Mutating a minibinder against a Kurthia ankyrin

The target is an ankyrin from Kurthia, possibly one domain of the full protein. Its site is a mostly helical surface where hydrophobic side chains lie among charged ones.

Target sequence: MKELIRPFIIAAHGDYDIVEHLLNIEPSLAFVEMDWGAGDIESGLAAAAHTGSRDIAELLLKKGAKKTLFSQAMLGDLNFVEMALDDNPMLLHAKGAHGIALIRHAERGGFEAEPVLEYLNQLMEREKFQCQ

Starting binder, 86 residues: QTLKELKKEIEKLKDEFDKIADEYFDDGDPDYNDDPFFQFMLTFEFLQEVLDLAEDDDVDIEKLKKYIKVLKLMIKKLKREIKKRQ

Backbone model:
Amino acid sequence: MKELIRPFIIAAHGDYDIVEHLLNIEPSLAFVEMDWGAGDIESGLAAAAHTGSRDIAELLLKKGAKKTLFSQAMLGDLNFVEMALDDNPMLLHAKGAHGIALIRHAERGGFEAEPVLEYLNQLMEREKFQCQ
Amino acid sequence: QTLKELKKEIEKLKDEFDKIADEYFDDGDPDYNDDPFFQFMLTFEFLQEVLDLAEDDDVDIEKLKKYIKVLKLMIKKLKREIKKRQ
Repeated sequence: MKELIRPFIIAAHGDYDIVEHLLNIEPSLAFVEMDWGAGDIESGLAAAAHTGSRDIAELLLKKGAKKTLFSQAMLGDLNFVEMALDDNPMLLHAKGAHGIALIRHAERGGFEAEPVLEYLNQLMEREKFQCQ
Repeated sequence: QTLKELKKEIEKLKDEFDKIADEYFDDGDPDYNDDPFFQFMLTFEFLQEVLDLAEDDDVDIEKLKKYIKVLKLMIKKLKREIKKRQ
């Protein structure tokens, strides 16, 4: 299993076929994280989220990976993102793997994530006016 | 598919990888930020795992087949990354 983690996390950045075949060898890879050093922790779902790899994110969720704010922002899950930010508004400035900002994940999600991107932009604008 | 046939397939993949290594990566001065070099090192490490598995005459044949399939995909990706740089 250890020999599969690094190939899996790297493949999750955009190589669906490699991800699928690695999961066929070891299904528990859907739940692993890799430490890139200095506390930069990345799961397969995190890698798919910041690269806009919708098919990989959906496969990992189907295999039991747990939704995150970042994966759901990329996927365009507006209800999930709204509920998370209503509960904790500071998450507007949250950073995922590699220090990548939440709104960047929505940008990588393309057309399907536009409602999330618009919502996050609205919150950014409100924050600017509240600082007057 | 027999272990003997799978070992022959692995040797073909190893020869293919070694040719890539000699042609594109046999200089001693790697750029670790270079995407093809990163994929090359990853593929090298996985090839060693496949070779180790194949040395065991009692290896699970279905497991070895799955590893061989992943190795094929990694070599295919490595070739694409090199082609992008040309």

The binder meets the site with helix 2, including positions 38 to 49, and helix 3, including positions 66 to 80. Every structure and binding outcome here is computed, not measured. Each candidate is made from and compared with the incumbent, the best design so far.

Candidate 1 has phenylalanine in place of Tyr67, which hydrogen-bonds to target Glu3 and touches Leu4 and Ile25, and tyrosine in place of Leu73, which rests on target Asp17, Ile18 and His21. Predicted binding is far weaker. No reliable pose emerges; a missing hydroxyl or crowding at 73 may be responsible.

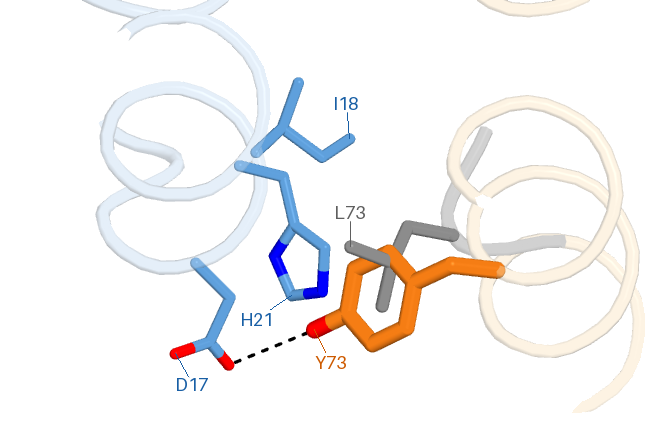
Tyrosine (orange) in place of Leu73 (gray), with target Asp17, Ile18 and His21 (blue). Dashes in these pictures mark polar contacts in a single prediction; only those that persist from model to model count as bonds in the text.

Candidate 2 puts lysine in place of Tyr67 and methionine in place of Lys66, which touches target Ile25 and hydrogen-bonds to the Asn24 backbone. The predicted effect is strongly negative. Placement is uncertain, but lysine may suit the hydrophobic neighbours of position 67 poorly.

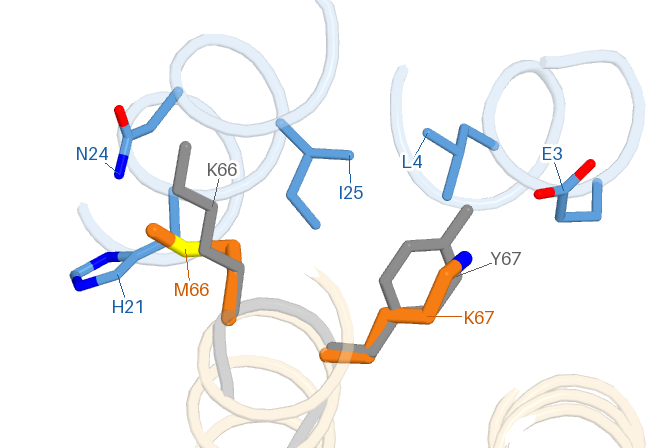
Lys67 and Met66 overlaid on the incumbent's pose, with target Glu3, Leu4, Asn24 and Ile25.

Candidate 3 carries leucine in place of Tyr67 and tyrosine in place of Val70, which lies against target His21 and Leu22. This is expected to hurt badly. The contacts are unresolved, though tyrosine may be too large for valine's space.

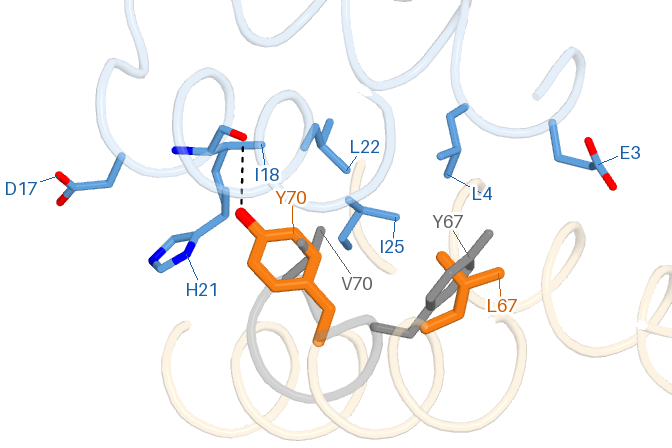
New Tyr70 and Leu67, with target Leu4, His21, Leu22 and Ile25.

Candidate 4 has glutamine in place of Lys66, beside target Asn24 and Ile25, and leucine in place of Val70, beside target His21 and Leu22. Predicted binding weakens sharply. Both keep their packing partners, but the pose shifts and the hydrogen bonds to target Asn24 and Glu3 disappear. Leucine's extra bulk may displace helix 3.

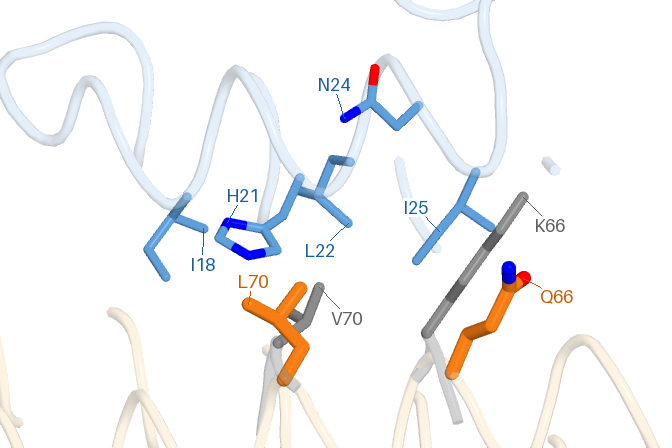
New Leu70 and Gln66, with target His21, Leu22, Asn24 and Ile25.

Candidate 5 puts aspartate in place of Glu49, which sits against the like-charged target Glu3, and phenylalanine in place of Tyr67. The pair is predicted to weaken binding greatly. There is no dependable pose, but aspartate plausibly retains the repulsion while phenylalanine forfeits a hydrogen bond.

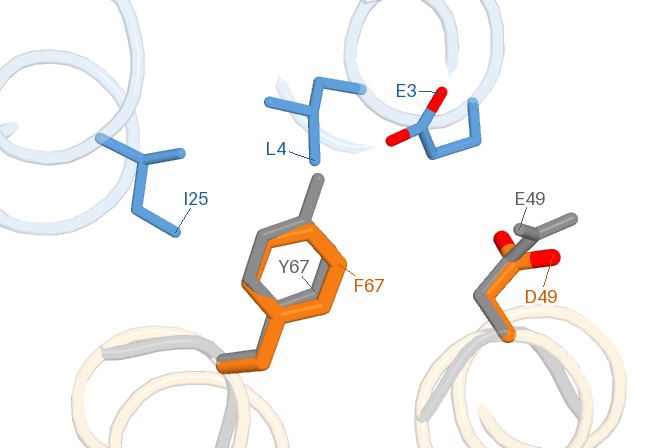
Phe67 and Asp49 overlaid on the incumbent's pose, with target Glu3, Leu4 and Ile25.

Candidate 6 has glutamate in place of Phe38, which covers target Arg6 and Ile10, and leucine in place of Lys77, which forms a salt bridge with target Asp15. Predicted binding is much weaker. The binder finds no clear position, perhaps because aromatic packing and a charge pair go together.

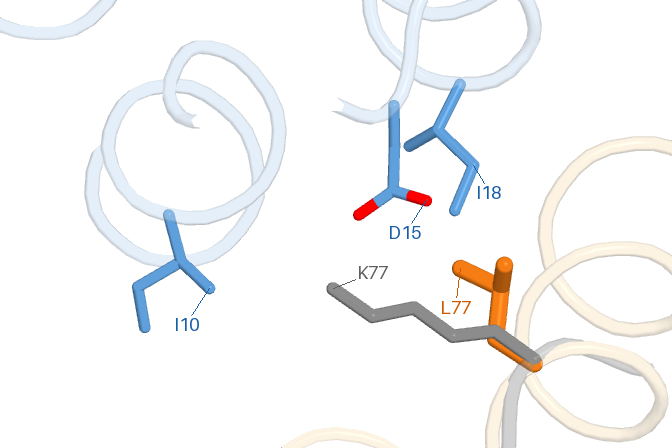
Leu77 overlaid on the incumbent's pose, with target Ile10, Asp15 and Ile18.

Candidate 7 carries phenylalanine in place of Leu42, which contacts target Arg6, Pro7 and Ile10, and leucine in place of Met74, which grazes target Ile18. The predicted effect is heavily negative. Without a trustworthy pose, crowding at 42 is only a guess.

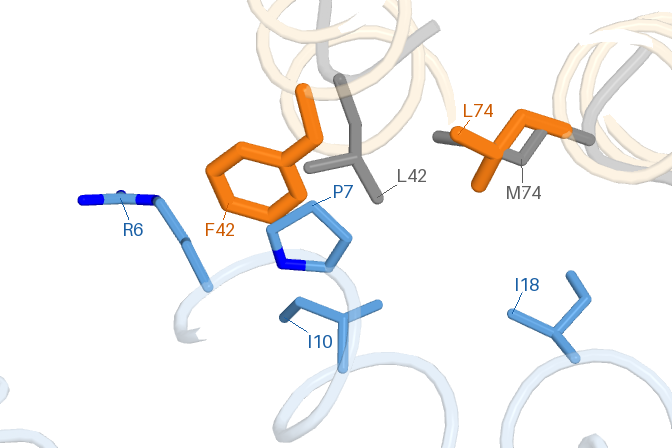
New Phe42 and Leu74, with target Arg6, Pro7, Ile10 and Ile18.

Candidate 8 puts histidine in place of Glu49, next to target Glu3, and phenylalanine in place of Val70, next to target His21 and Leu22. It is expected to hurt greatly. His49 still meets Glu3, and Phe70 also reaches target Ile18 and Ile25, but binder Leu42, Lys66 and Leu73 each lose contact with a partner. The ring seemingly gains at its neighbours' expense.

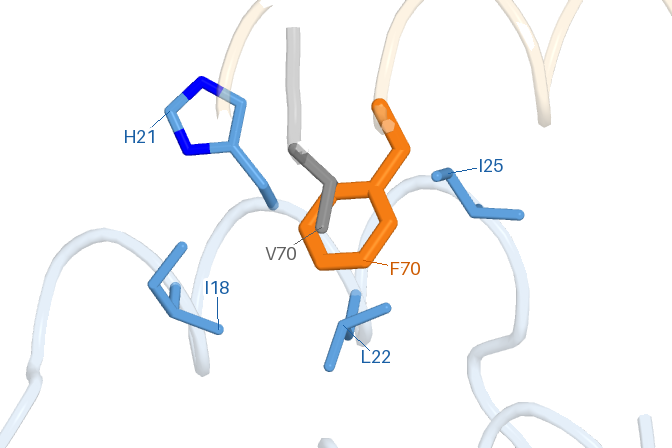
New Phe70, with target Ile18, His21, Leu22 and Ile25.

Candidate 9 has asparagine in place of Lys69 and glutamine in place of Leu73; both old residues touch target His21. Predicted binding is far weaker. The arrangement is uncertain, but polar amides probably cover this surface less well.

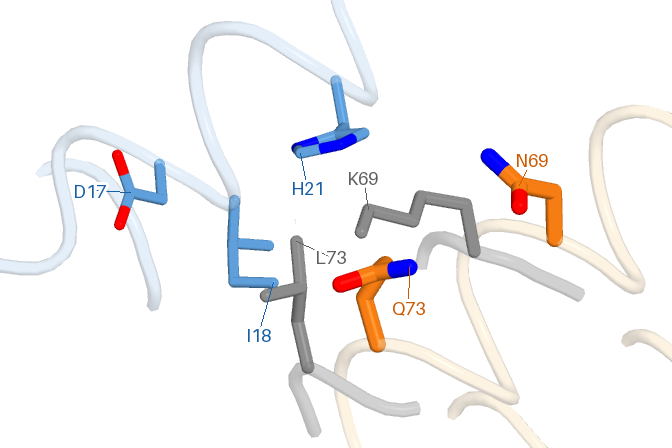
New Gln73 and Asn69, with target Asp17, Ile18 and His21.

Candidate 10 combines phenylalanine in place of Tyr67, the partner of target Glu3, with arginine in place of Lys69, on target His21. The predicted effect is strongly negative. Both retain their packing, but the Glu3 hydrogen bond goes, binder Leu73 leaves target Ile18, and binder Arg80 loses its salt bridge to target Asp15. The hydroxyl may matter, though it is never tested alone.

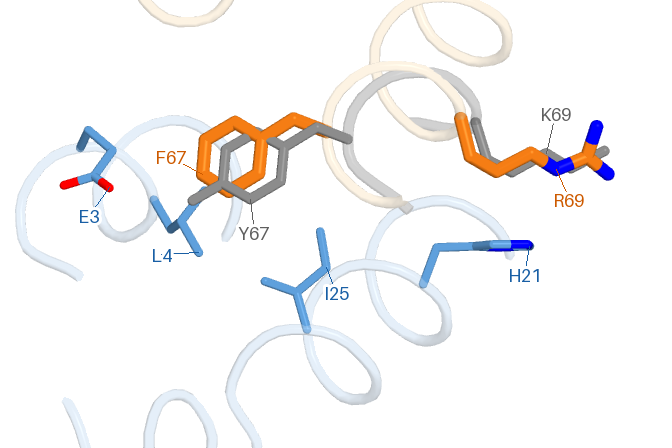
New Phe67 and Arg69, with target Glu3, Leu4, His21 and Ile25.

Candidate 11 has aspartate in place of Asn33, a loop residue without steady target contact, and tyrosine in place of Phe38, on target Arg6 and Ile10. Predicted binding is stronger, and this becomes the incumbent. Tyr38 stays on Ile10 and hydrogen-bonds to Arg6, while Asp33 finds no lasting partner. Adding a hydroxyl while keeping the ring is the likelier cause, though neither mutation is isolated.

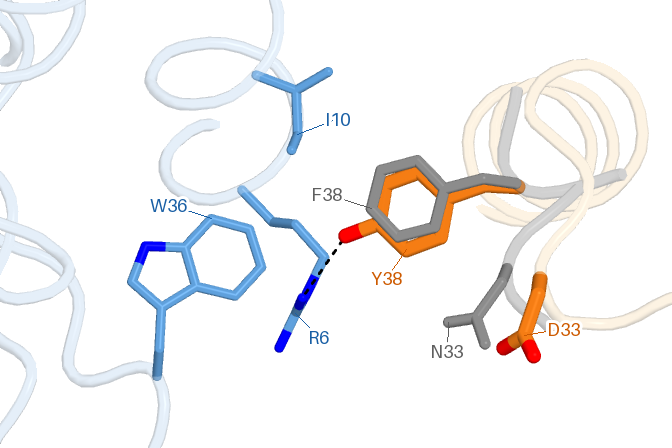
New Tyr38 and Asp33, with target Arg6, Ile10 and Trp36.

Candidate 12 puts isoleucine in place of Tyr38 and phenylalanine in place of Leu42, both previously contacting target Arg6 and Ile10. This is predicted to weaken binding severely. Ile38 only brushes Ile10, and Phe42 trades target Pro7 for Trp36. A new salt bridge from binder Glu45 to Arg6 apparently cannot compensate.

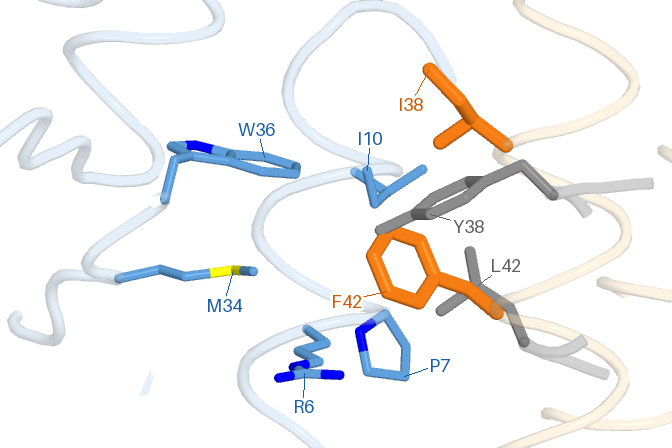
New Phe42 and Ile38, with target Arg6, Pro7, Ile10 and Trp36.

Candidate 13 carries tyrosine in place of Leu42, on target Arg6, Pro7 and Ile10, and valine in place of Tyr67, on target Glu3, Leu4 and Ile25. Predicted binding is much weaker. Val67 reaches only Ile25, and binder Tyr42 and Tyr38 both lose Arg6. Despite gains elsewhere, 42 may now be too large and 67 too small.

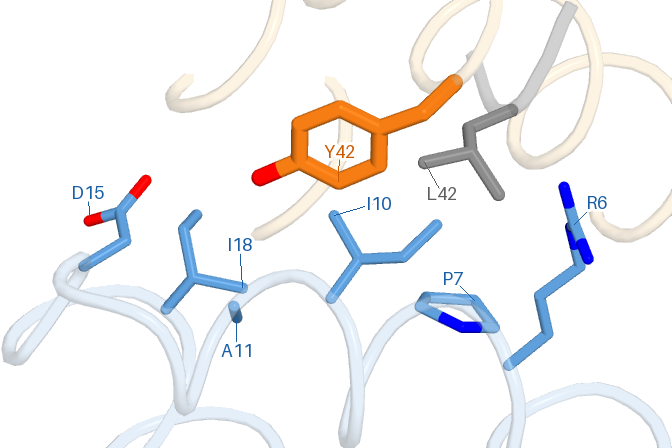
New Tyr42, with target Arg6, Pro7 and Ile10.

Candidate 14 has alanine in place of Tyr38, which hydrogen-bonds to target Arg6, and tyrosine in place of Leu73, on target Asp17, Ile18 and His21. The pair is expected to hurt badly. No credible pose results; alanine cannot supply that bond, and tyrosine may again crowd helix 3.

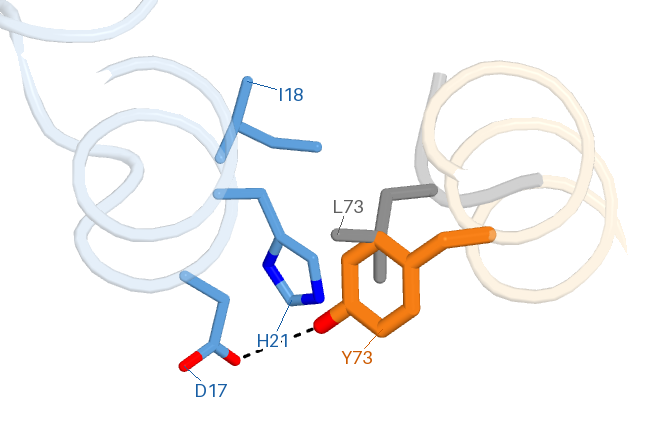
New Tyr73, with target Asp17, Ile18 and His21.

Candidate 15 puts arginine in place of Phe46, on target Leu4, and aspartate in place of Glu49, near target Glu3. The predicted effect is sharply negative. In a shifted pose, Arg46 meets Glu3, Asp49 disengages, and binder Tyr38 loses target Arg6 and Ile10. Swapping a hydrophobic ring for a charge may unseat helix 2.

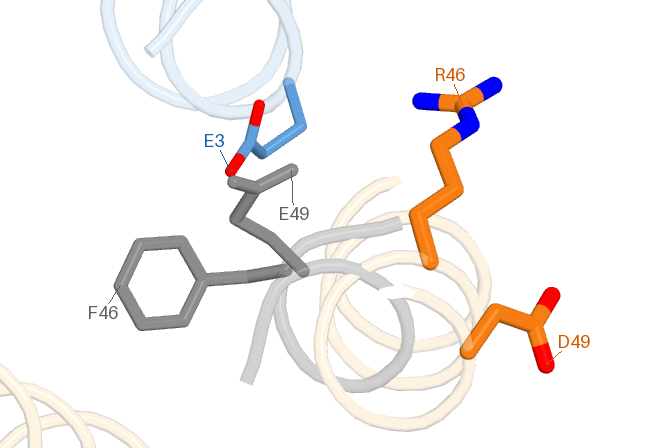
Arg46 and Asp49 with target Glu3, the old binder overlaid on the new pose.

Candidate 16 has alanine in place of Glu49, near target Glu3, and glutamine in place of Lys66, on target Asn24 and Ile25. It is predicted to strengthen binding and becomes the incumbent. Ala49 touches Glu3, Gln66 keeps Ile25, and the pose shifts. Binder Tyr38 leaves target Arg6 to hydrogen-bond with the backbone of target Ile10, Ala11, Gly14 and Asp15, while binder Tyr67 bonds to target Glu26 instead of Glu3. Relief of charge repulsion may allow this resettling, although Gln66 could contribute.

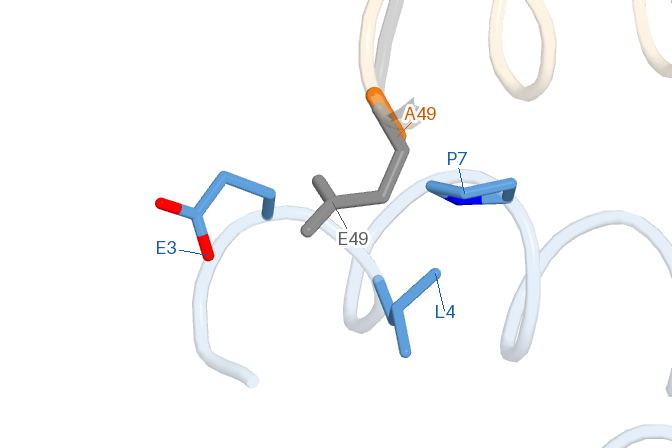
Ala49 with target Glu3, Leu4 and Pro7, the old binder overlaid on the new pose.

Candidate 17 carries leucine in place of Tyr38, which makes those backbone bonds, and tyrosine in place of Lys77, paired with target Asp15. Predicted binding is far weaker. The complex is poorly defined, plausibly because neither replacement can reproduce these polar interactions.

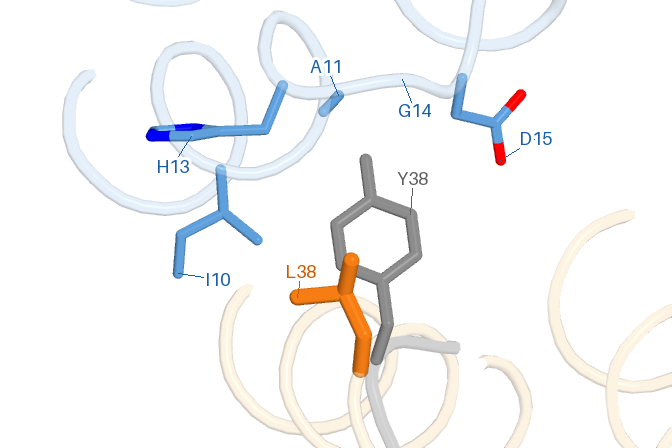
Leu38 overlaid on the incumbent's pose, with target Ile10, Ala11, Gly14 and Asp15.

Candidate 18 puts tyrosine in place of Phe46, now on target Leu4, Pro7 and Leu22, and methionine in place of Lys77, paired with target Asp15. The predicted effect is strongly negative. Tyr46 keeps the same partners, Met77 lies on target Ile18, and binder Tyr38 loses most of its backbone bonding. The missing salt bridge is a likely cause, but a hydroxyl among hydrophobic residues may also cost.

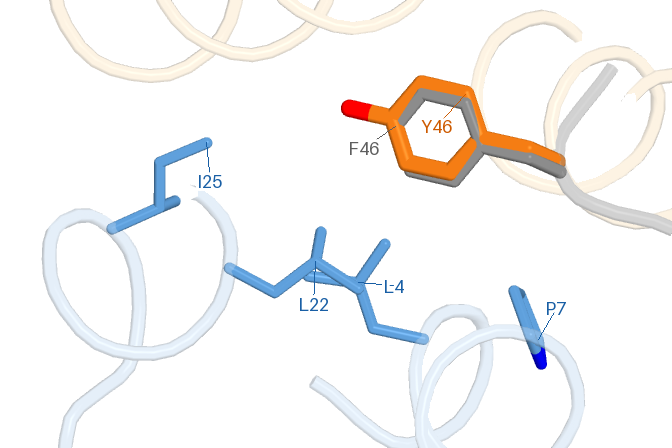
New Tyr46, with target Leu4, Pro7, Leu22 and Ile25.

The best design is candidate 16, carrying Asp33, Tyr38, Ala49 and Gln66. Its predicted binding is far stronger than the starting binder's, and its interface is modelled with confidence.

Final sequence: QTLKELKKEIEKLKDEFDKIADEYFDDGDPDYDDDPFYQFMLTFEFLQAVLDLAEDDDVDIEKLKQYIKVLKLMIKKLKREIKKRQ

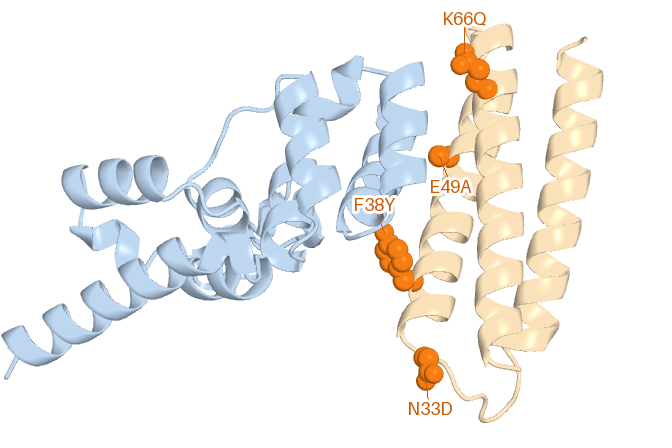
The final complex, with the target pale blue, the binder pale orange and the mutated side chains as orange spheres.

On binder helix 2, the predictions favor tyrosine at 38, covering target Ile10 and hydrogen-bonding to nearby backbone. They favor leucine at 42 and phenylalanine at 46 over the hydrophobic surface around target Pro7, and a small neutral residue at 49 beside target Glu3. On helix 3, they favor tyrosine at 67 against target Leu4, Ile25 and Glu26, compact valine at 70 on target His21, leucine at 73 on target Ile18, and lysine at 77 for target Asp15. Binder Glu45 and Lys63, never mutated, add salt bridges to target Arg6 and Glu26 respectively.

Because the mutations come in pairs, each preference is an inference. The predictions argue against extra bulk at 42, 70 or 73, an acid at 49, polar groups at 46, and giving up either interface tyrosine or the positive charge at 77.